# Mutating a minibinder against a Legionella ABC transporter

The target comes from an ABC transporter ATP binding/permease fusion protein of Legionella busanensis, and may be a single domain of it. The site is a largely hydrophobic group of beta strands, bordered by helices and charged residues.

Target sequence: MDINQLDPAEIRKSIGYIPQDTILFSGTLRDNIALSMPWSSDNAIIRASEVSGAIKFINKHPQGFNLHIGERGEGLSGGQRQLISITRGLVADPPILLMDEPTSAMDDLSEQELINHMLPYLQAKTLILITHKLTMLRLVNRLIILDNGRIVLDGPKEKVLAAINRNQTKKQAL

Starting binder, 78 residues: QKAFYFFLKNGLIAILHDVEIVRAYRDKGIDRLTLRIELNGKALEVDYDFSEEDKKLSDEEILRRFYRKVIETIRDFL

The predicted pose of the binder on its target:
């Protein structure tokens, strides 16, 4: 066995995982953003915050990235907690992103702003996204639809959306 | 818009960007999802077989299991 077989830091450089359950700790916003990559430069943290759009609310606070948050993210809205979780997944600038319901606590405006910032960033990335939200479809080009544990549709986004629209029309007629 | 949104509330969307779906089919009662992912200039294939145990889970839990399979496949590649 040689030294190249397994490196947890190498995995974190390759995959940005944004789980549904945001785990935040008492500490600064900076500490929370850099949690998985503690050695990250300030420039990396700022760029990740710009890509997610978190920079907008961080800059509204006089303390900026030094803003202290309480246990479990006390002092932040649910949507702000989600933005910090997304930003954390972006710090290493990974080629592969896994996002699990990343905007469930965001209002529509905040979600649209995130999507607008993420679109140019994602052009060179692989994204696997779990969502129930139609607005998030702007980020992707292929869909797999699960229902009751079965693949019911898969393929290019436009074809899958067309098939969904036909099914929606039938169900509403009932 | 409401009609489209209503349908999606009854189903889970697994959404892909720059990932090739190589195979999505059912064989002998087993649904399989095969994705092709490129990392460091090399192609990886991630296979996930939907099992009878998966049928007892929510669709979200199934896709989180798929995420673990993606992570494990990349880990083994590295």
């Amino acid at each position: 066995m040689d030294i190249n077989q397994l490196d947890p830091a190498e995995i974190r450089k390759s995959i940005g995982y944004i789980p549904q359950d945001t785990i935040l700790f008492s500490g600064t916003l900076r500490d929370n953003i850099a949690l998985s990559m503690p050695w990250s430069s300030d420039n990396a943290i700022i760029r990740a915050s710009e890509v997610s759009g978190a920079i907008k609310f961080i800059n509204k606070h006089p303390q900026g990235f030094n803003l202290h948050i309480g246990e479990r993210g006390e002092g932040l809205s649910g949507g702000q907690r989600q933005l910090i979780s997304i930003t954390r997944g972006l710090v290493a600038d990974p080629p592969i992103l896994l996002m699990d319901e990343p905007t469930s606590a965001m209002d529509d405006l905040s979600e649209q702003e995130l999507i607008n910032h993420m679109l140019p960033y994602l052009q060179a990335k692989t994204l696997i996204l779990i969502t129930h939200k139609l607005t998030m479809l702007r980020l992707v080009n292929r869909l797999i639809i699960l229902d009751n544990g079965r693949i019911v549709l898969d393929g290019p986004k436009e074809k899958v959306l067309a098939a969904i629209n036909r099914n929606q029309t039938k169900k509403q007629a009932l | 818009q409401k009609a489209f949104y209503f349908f999606l509330k009854n189903g889970l969307i697994a959404i892909l960007h720059d990932v090739e779906i190589v195979r999505a089919y059912r064989d002998k009662g087993i649904d399989r999802l095969t994705l092709r992912i490129e990392l460091n200039g090399k192609a990886l294939e991630v296979d996930y077989d939907f099992s009878e145990e998966d049928k007892k889970l929510s669709d979200e839990e199934i896709l989180r299991r798929f995420y673990r399979k993606v992570i494990e496949t990349i880990r083994d590649f590295l």

At the outset, the binder's second helix lies across target L98, I128 and I130, while its strands reach target I144, L146 and I151. All structures and binding changes here are computed, not measured. A script chooses the mutations, and each variant is compared with the parent sequence, meaning the best design so far.

## L8I and V19P

With L8I and V19P, the predicted interface is worse than the parent's. In the parent, binder L8 rests on target L134, and binder V19 only grazes target T126 and R142. Isoleucine branches closer to the backbone, and proline removes a backbone hydrogen-bond donor. Either could disturb these loops, but the variant has no reliable pose to inspect. Neither mutation is kept.

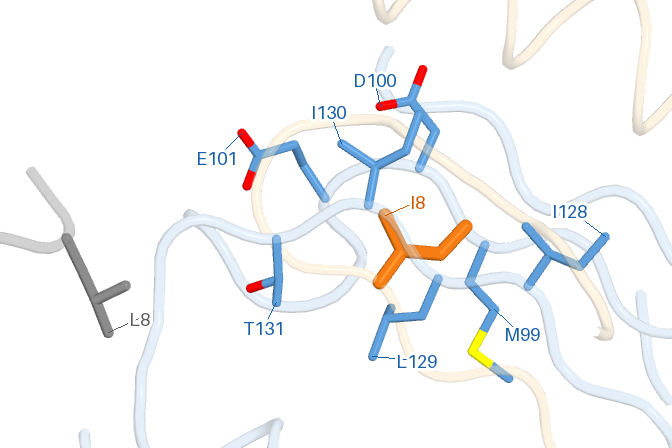
L8I overlaid on the parent's pose near target D100, I130 and T131, with the old side chain gray, the new one orange and target residues blue. The close-ups each come from a single predicted structure, whose polar contacts are dashed; some don't hold up in repeat predictions, and the text doesn't count them.

## A3S, F6I, L12H and L78N

After A3S, F6I, L12H and L78N, the binder is predicted to hold the target far more loosely. Binder A3, F6 and L12 have little or no target contact in the parent, while binder L78 leans on target I11. Making positions 12 and 78 polar may be costly beside a greasy surface, though the uncertain pose leaves the cause open. The parent stands.

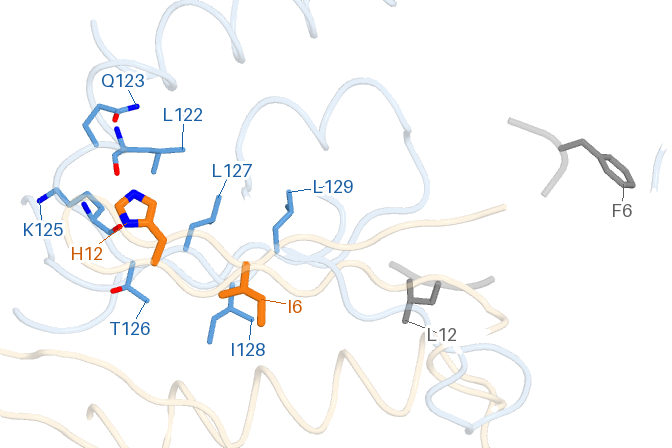
L12H and F6I overlaid on the parent's pose, with target T126, L127, I128 and L129.

## A24V and Y67L

Carrying A24V and Y67L, the binder is predicted to bind far better. Binder A24 has no steady contact, whereas valine, well suited to a strand, reaches target I151 and D154. Binder Y67 spreads over target Y17, L98, M99, D100, I128 and I130 and makes hydrogen bonds to the target backbone; leucine touches only D100 and I130.

Meanwhile binder L12 now packs on target T131, L137 and I145 and pairs its backbone with T131. Perhaps removing the bulky tyrosine lets that strand settle, although the two mutations are not tested separately. This variant becomes the parent sequence.

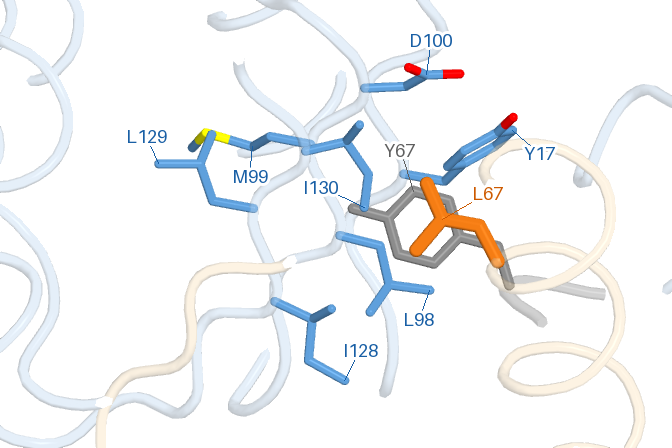
Y67L with target Y17, L98, D100, I128 and I130.

## L12D and L67R

Predicted binding drops sharply with L12D and L67R. The parent's leucines both have hydrophobic neighbors: target L137 and I145 for binder L12, and target I130 for binder L67. Arginine might pair with nearby target D100, but no dependable pose emerges. Burying charge is expensive, which plausibly explains the loss. Both mutations are discarded.

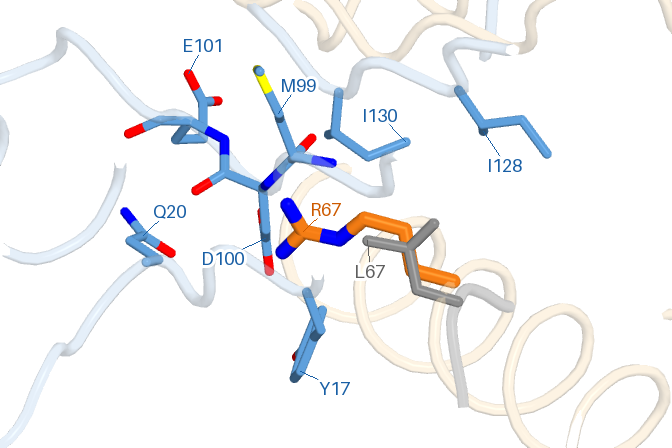
L67R overlaid on the parent's pose, with target Y17, D100, E101 and I130.

## L12F, D31E, D59F and L63G

I'd call L12F, D31E, D59F and L63G a predicted gain for binding. Binder F12 keeps the leucine's contacts and adds target L134. Binder D59 sits near the like charge of target D147; phenylalanine removes that repulsion, gives up hydrogen bonds to target N148 and G149, and packs on target I130, H132 and L146.

Binder G63 vacates the leucine's place on target I130 and L146, possibly making room for that ring. Binder E31 loses the aspartate's salt bridge to target R150 and bonds to the backbone of target I151. Credit cannot be divided, and all four enter the parent sequence.

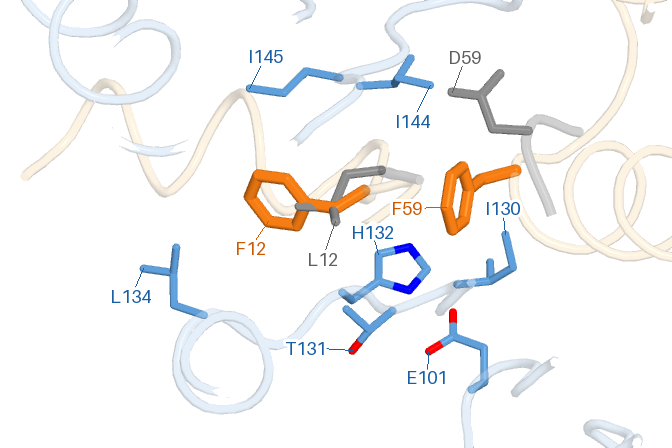
L12F and D59F with target I130, T131, H132, L134 and I145.

## F12S and F50Y

When F12S and F50Y are modeled, the complex is strongly destabilized and has no trustworthy pose. Serine cannot cover target L134, L137 and I145 as binder F12 does. Tyrosine adds a hydroxyl where binder F50 meets target L146 and I151. Either may spoil hydrophobic packing, and the parent is retained.

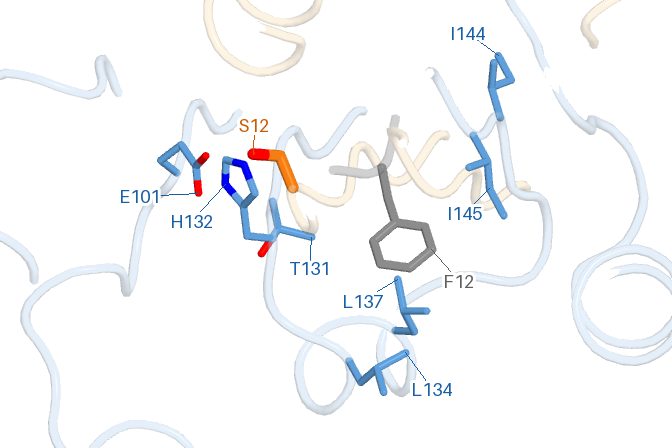
F12S overlaid on the parent's pose, with target T131, L134, L137 and I145.

## D18E and E31Q

With D18E and E31Q, the predicted interface is about as good as the parent's. Binder E18 reaches target K125, where aspartate only brushes target T126. Binder Q31 keeps the hydrogen bond to target I151 and packs on it and R150, suggesting that position 31 can do without a charge. Neither is carried forward.

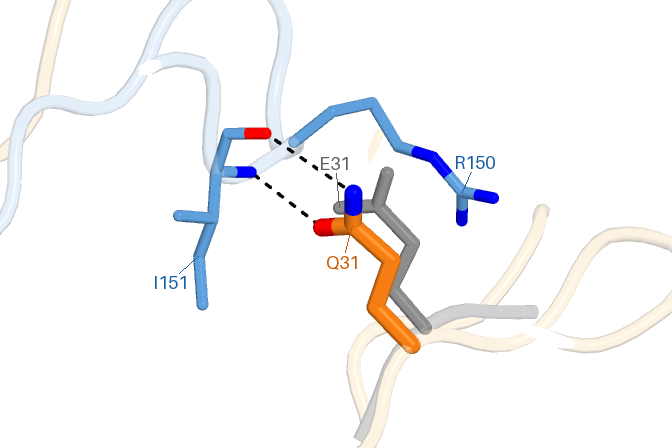
E31Q with target R150 and I151.

## F4H and L8E

After F4H and L8E, the binder's predicted grip is about the same. Binder F4 has no steady contact, and histidine merely skims target L134. Leucine and glutamate at binder position 8 both just graze target H132. Such loosely engaged positions seem to tolerate polar residues. The parent is unchanged.

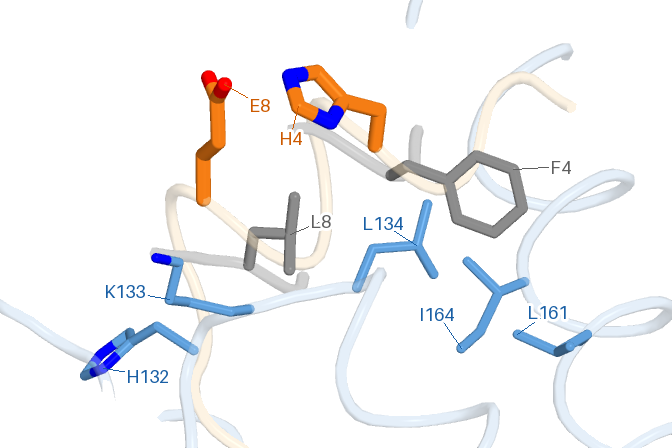
F4H and L8E with target H132, K133 and L134.

## F7N and L16N

Carrying F7N and L16N, the binder is predicted to bind better. Binder N7 gives up the phenylalanine's contact with target I164. Binder N16 loses the leucine's packing on target L122 and V140 but keeps its backbone pairing with L127, and its side chain bonds to the backbone of target K125 and L127.

A short amide suits exposed backbone, so these bonds may drive the gain, though N16 is not isolated. Both mutations join the parent sequence.

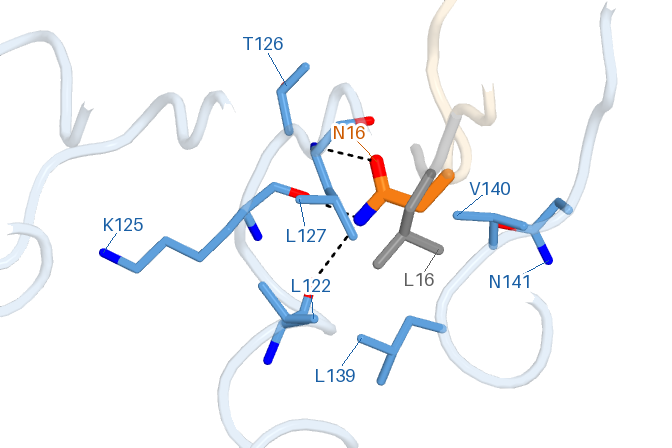
L16N with target L122, K125, T126, L127 and V140.

## F12S and N16L

With F12S and N16L, modeled binding falls steeply. Binder S12 loses the ring's packing on target T131, L134, L137, L143 and I145, along with the backbone bond to T131. Binder L16 trades side-chain hydrogen bonds for contact with target V140. Since leucine served in earlier parents, serine is the likelier main cause. The variant is set aside.

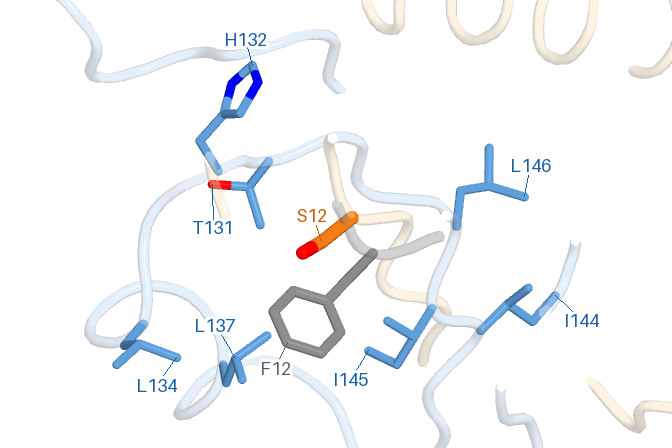
F12S with target T131, L134, L137 and I145.

## N10R and E31D

I'd count N10R and E31D as a predicted improvement. Binder N10 packs on target L146 and D147, whereas arginine forms a salt bridge with D147. Binder E31 here only packs on target I151; the restored aspartate also bonds to its backbone and forms a salt bridge with target R150. Binder K9 gains backbone pairing with target N148. Complementary charges probably help along this edge, and the variant becomes the parent sequence.

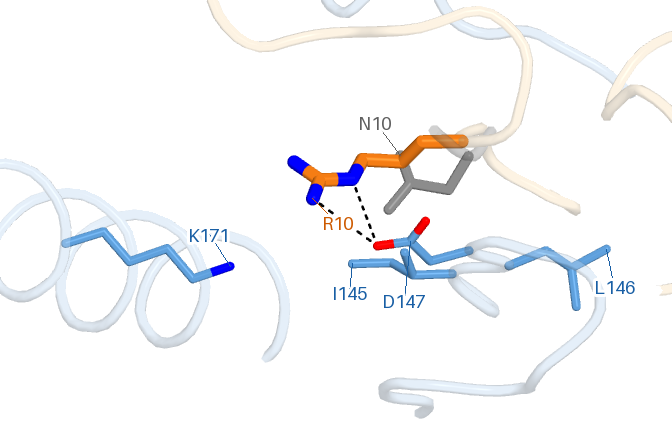
N10R with target I145, L146 and D147.

## A14I and L33H

Modeling A14I and L33H gives a greatly destabilized complex. Binder I14 keeps the alanine's contacts with target L129 and V140 and adds T131, L137 and L143. Binder H33 leaves the leucine's partner, target I144, for I151.

More contacts need not mean a better fit: backbone bonds from binder K9 and G11 to target N148 and L146 disappear. Isoleucine may crowd the strand, or histidine may be too polar for its patch. Neither is kept.

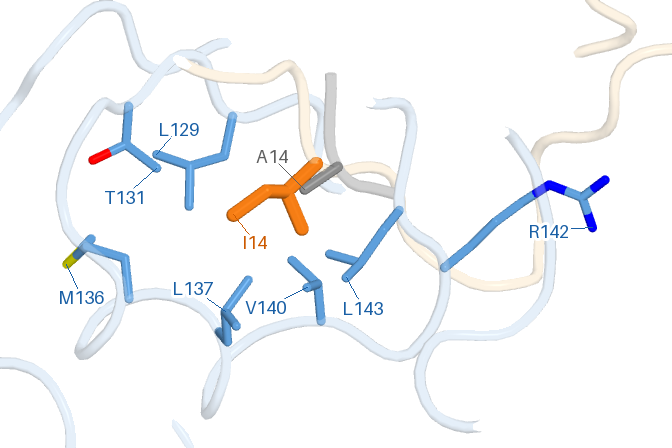
A14I with target L129, T131, L137, V140 and L143.

## F12N and F50Q

With F12N and F50Q, the predicted interface is far worse, and its pose is unreliable. In the parent, binder F12 nestles among target L134, L137, L143, I145 and I164, and binder F50 covers target L146 and I151. Amides are probably poor substitutes in such oily surroundings. The parent stays.

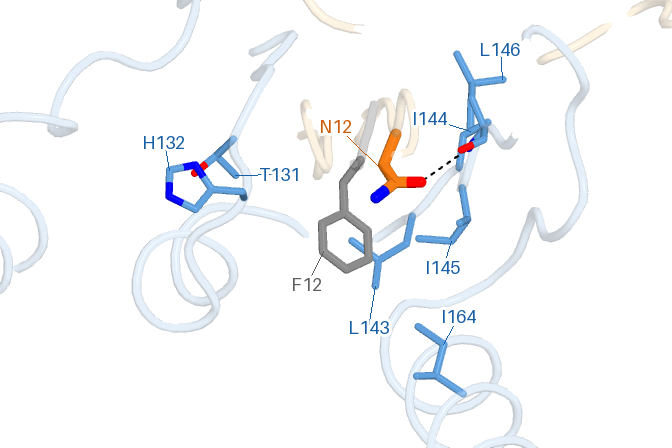
F12N with target T131, H132, L143, I145 and I164.

## K9S, N16Q, H17N and E60D

After K9S, N16Q, H17N and E60D, the binder is expected to hold on more loosely. Binder S9 adds hydrogen bonds to target D147 and N148, and binder N17 bonds to the backbone of target L122 and K125 as well as the histidine's partner, Q123.

However, the longer binder Q16 swaps the asparagine's side-chain bonds to target K125 and L127 for one to N141. Binder D60 still bonds to target Q20 and adds H132, but lies near the like charge of target E101. Those changes may outweigh the new bonds. All four are dropped.

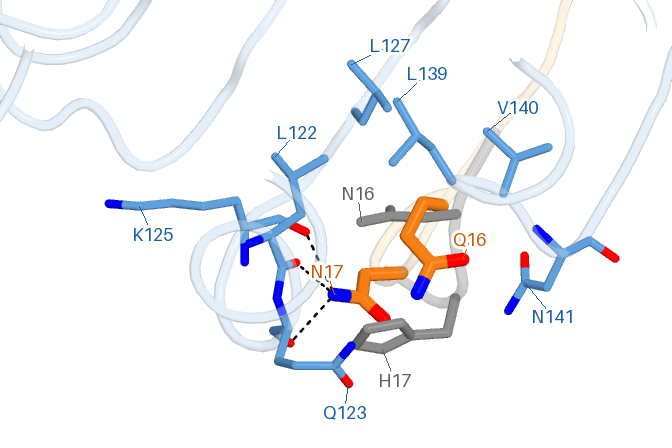
N16Q and H17N with target L122, Q123, K125, L127 and N141.

## A3Y, Y5P, F12L and I37F

Carrying A3Y, Y5P, F12L and I37F, the binder is predicted to bind like the parent. Binder L12 touches fewer residues than phenylalanine but retains target T131, L137 and I145. Binder P5 loses most of the tyrosine's contact with target Q168. Binder Y3 newly reaches target K133, and binder F37 firms up faint contacts with target I96 and T126. Gains and losses may cancel, and the parent remains.

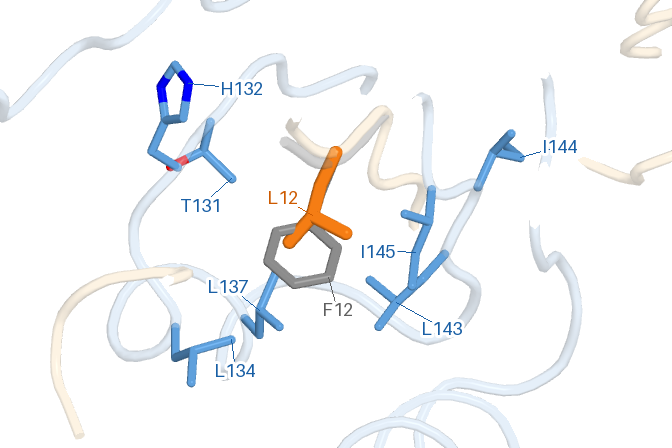
F12L with target T131, L134, L137, L143 and I145.

## S51E and K55A

Predicted binding holds steady with S51E and K55A. Neither residue at binder position 51 has steady target contact. Binder A55, which just brushes target N148, removes both the lysine's packing on target R150 and their charge repulsion, perhaps an even trade. Neither is adopted.

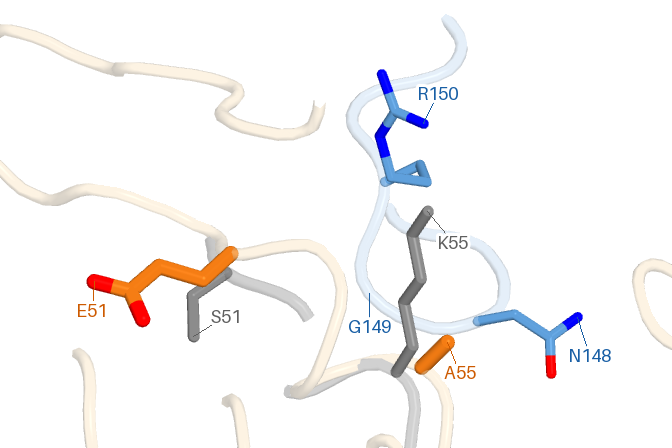
K55A and S51E with target N148, G149 and R150.

## The final design

The best design is the N10R and E31D variant, predicted to bind far better than the start, with a confidently modeled interface. It carries F7N, N10R, L12F, L16N, A24V, D59F, L63G and Y67L, with position 31 back at aspartate.

Final sequence: QKAFYFNLKRGFIAINHDVEIVRVYRDKGIDRLTLRIELNGKALEVDYDFSEEDKKLSFEEIGRRFLRKVIETIRDFL

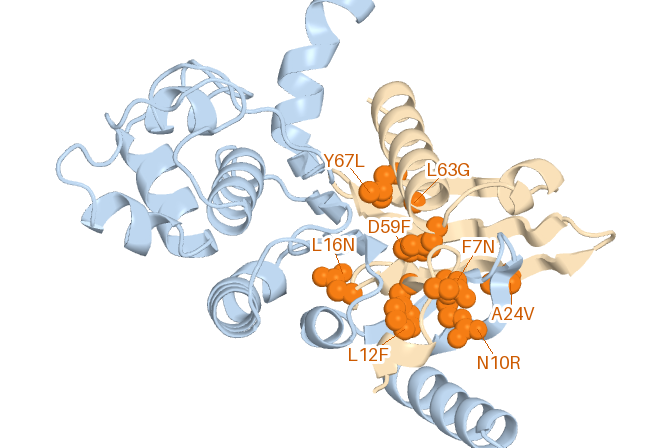
The whole final complex, with the target pale blue, the binder pale orange and side chains that differ from the start as orange spheres.

## What this target wants

The predictions favor a binder strand, roughly residues 10 to 15, that pairs with target L129 and T131 on one side and R142, I144 and L146 on the other. Binder position 12 appears to need a large hydrophobe, phenylalanine or leucine; every variant with a polar or charged residue there fares far worse, although each carries other mutations too.

Around that strand, the favored binder has hydrophobic V24, L33, F50, F59 and L67, and helix residues V70, I71 and I74 covering target I15, I96, L98 and I128. At the edges, binder N16 bonds to exposed backbone, while binder R10 and D31 complement target D147 and R150.

The predictions advise against polar groups at binder positions 12, 33 and 50, charge at 67 and extra bulk at 14, with the evidence strongest for position 12. Binder positions 4, 8, 18, 51 and 55 look more forgiving.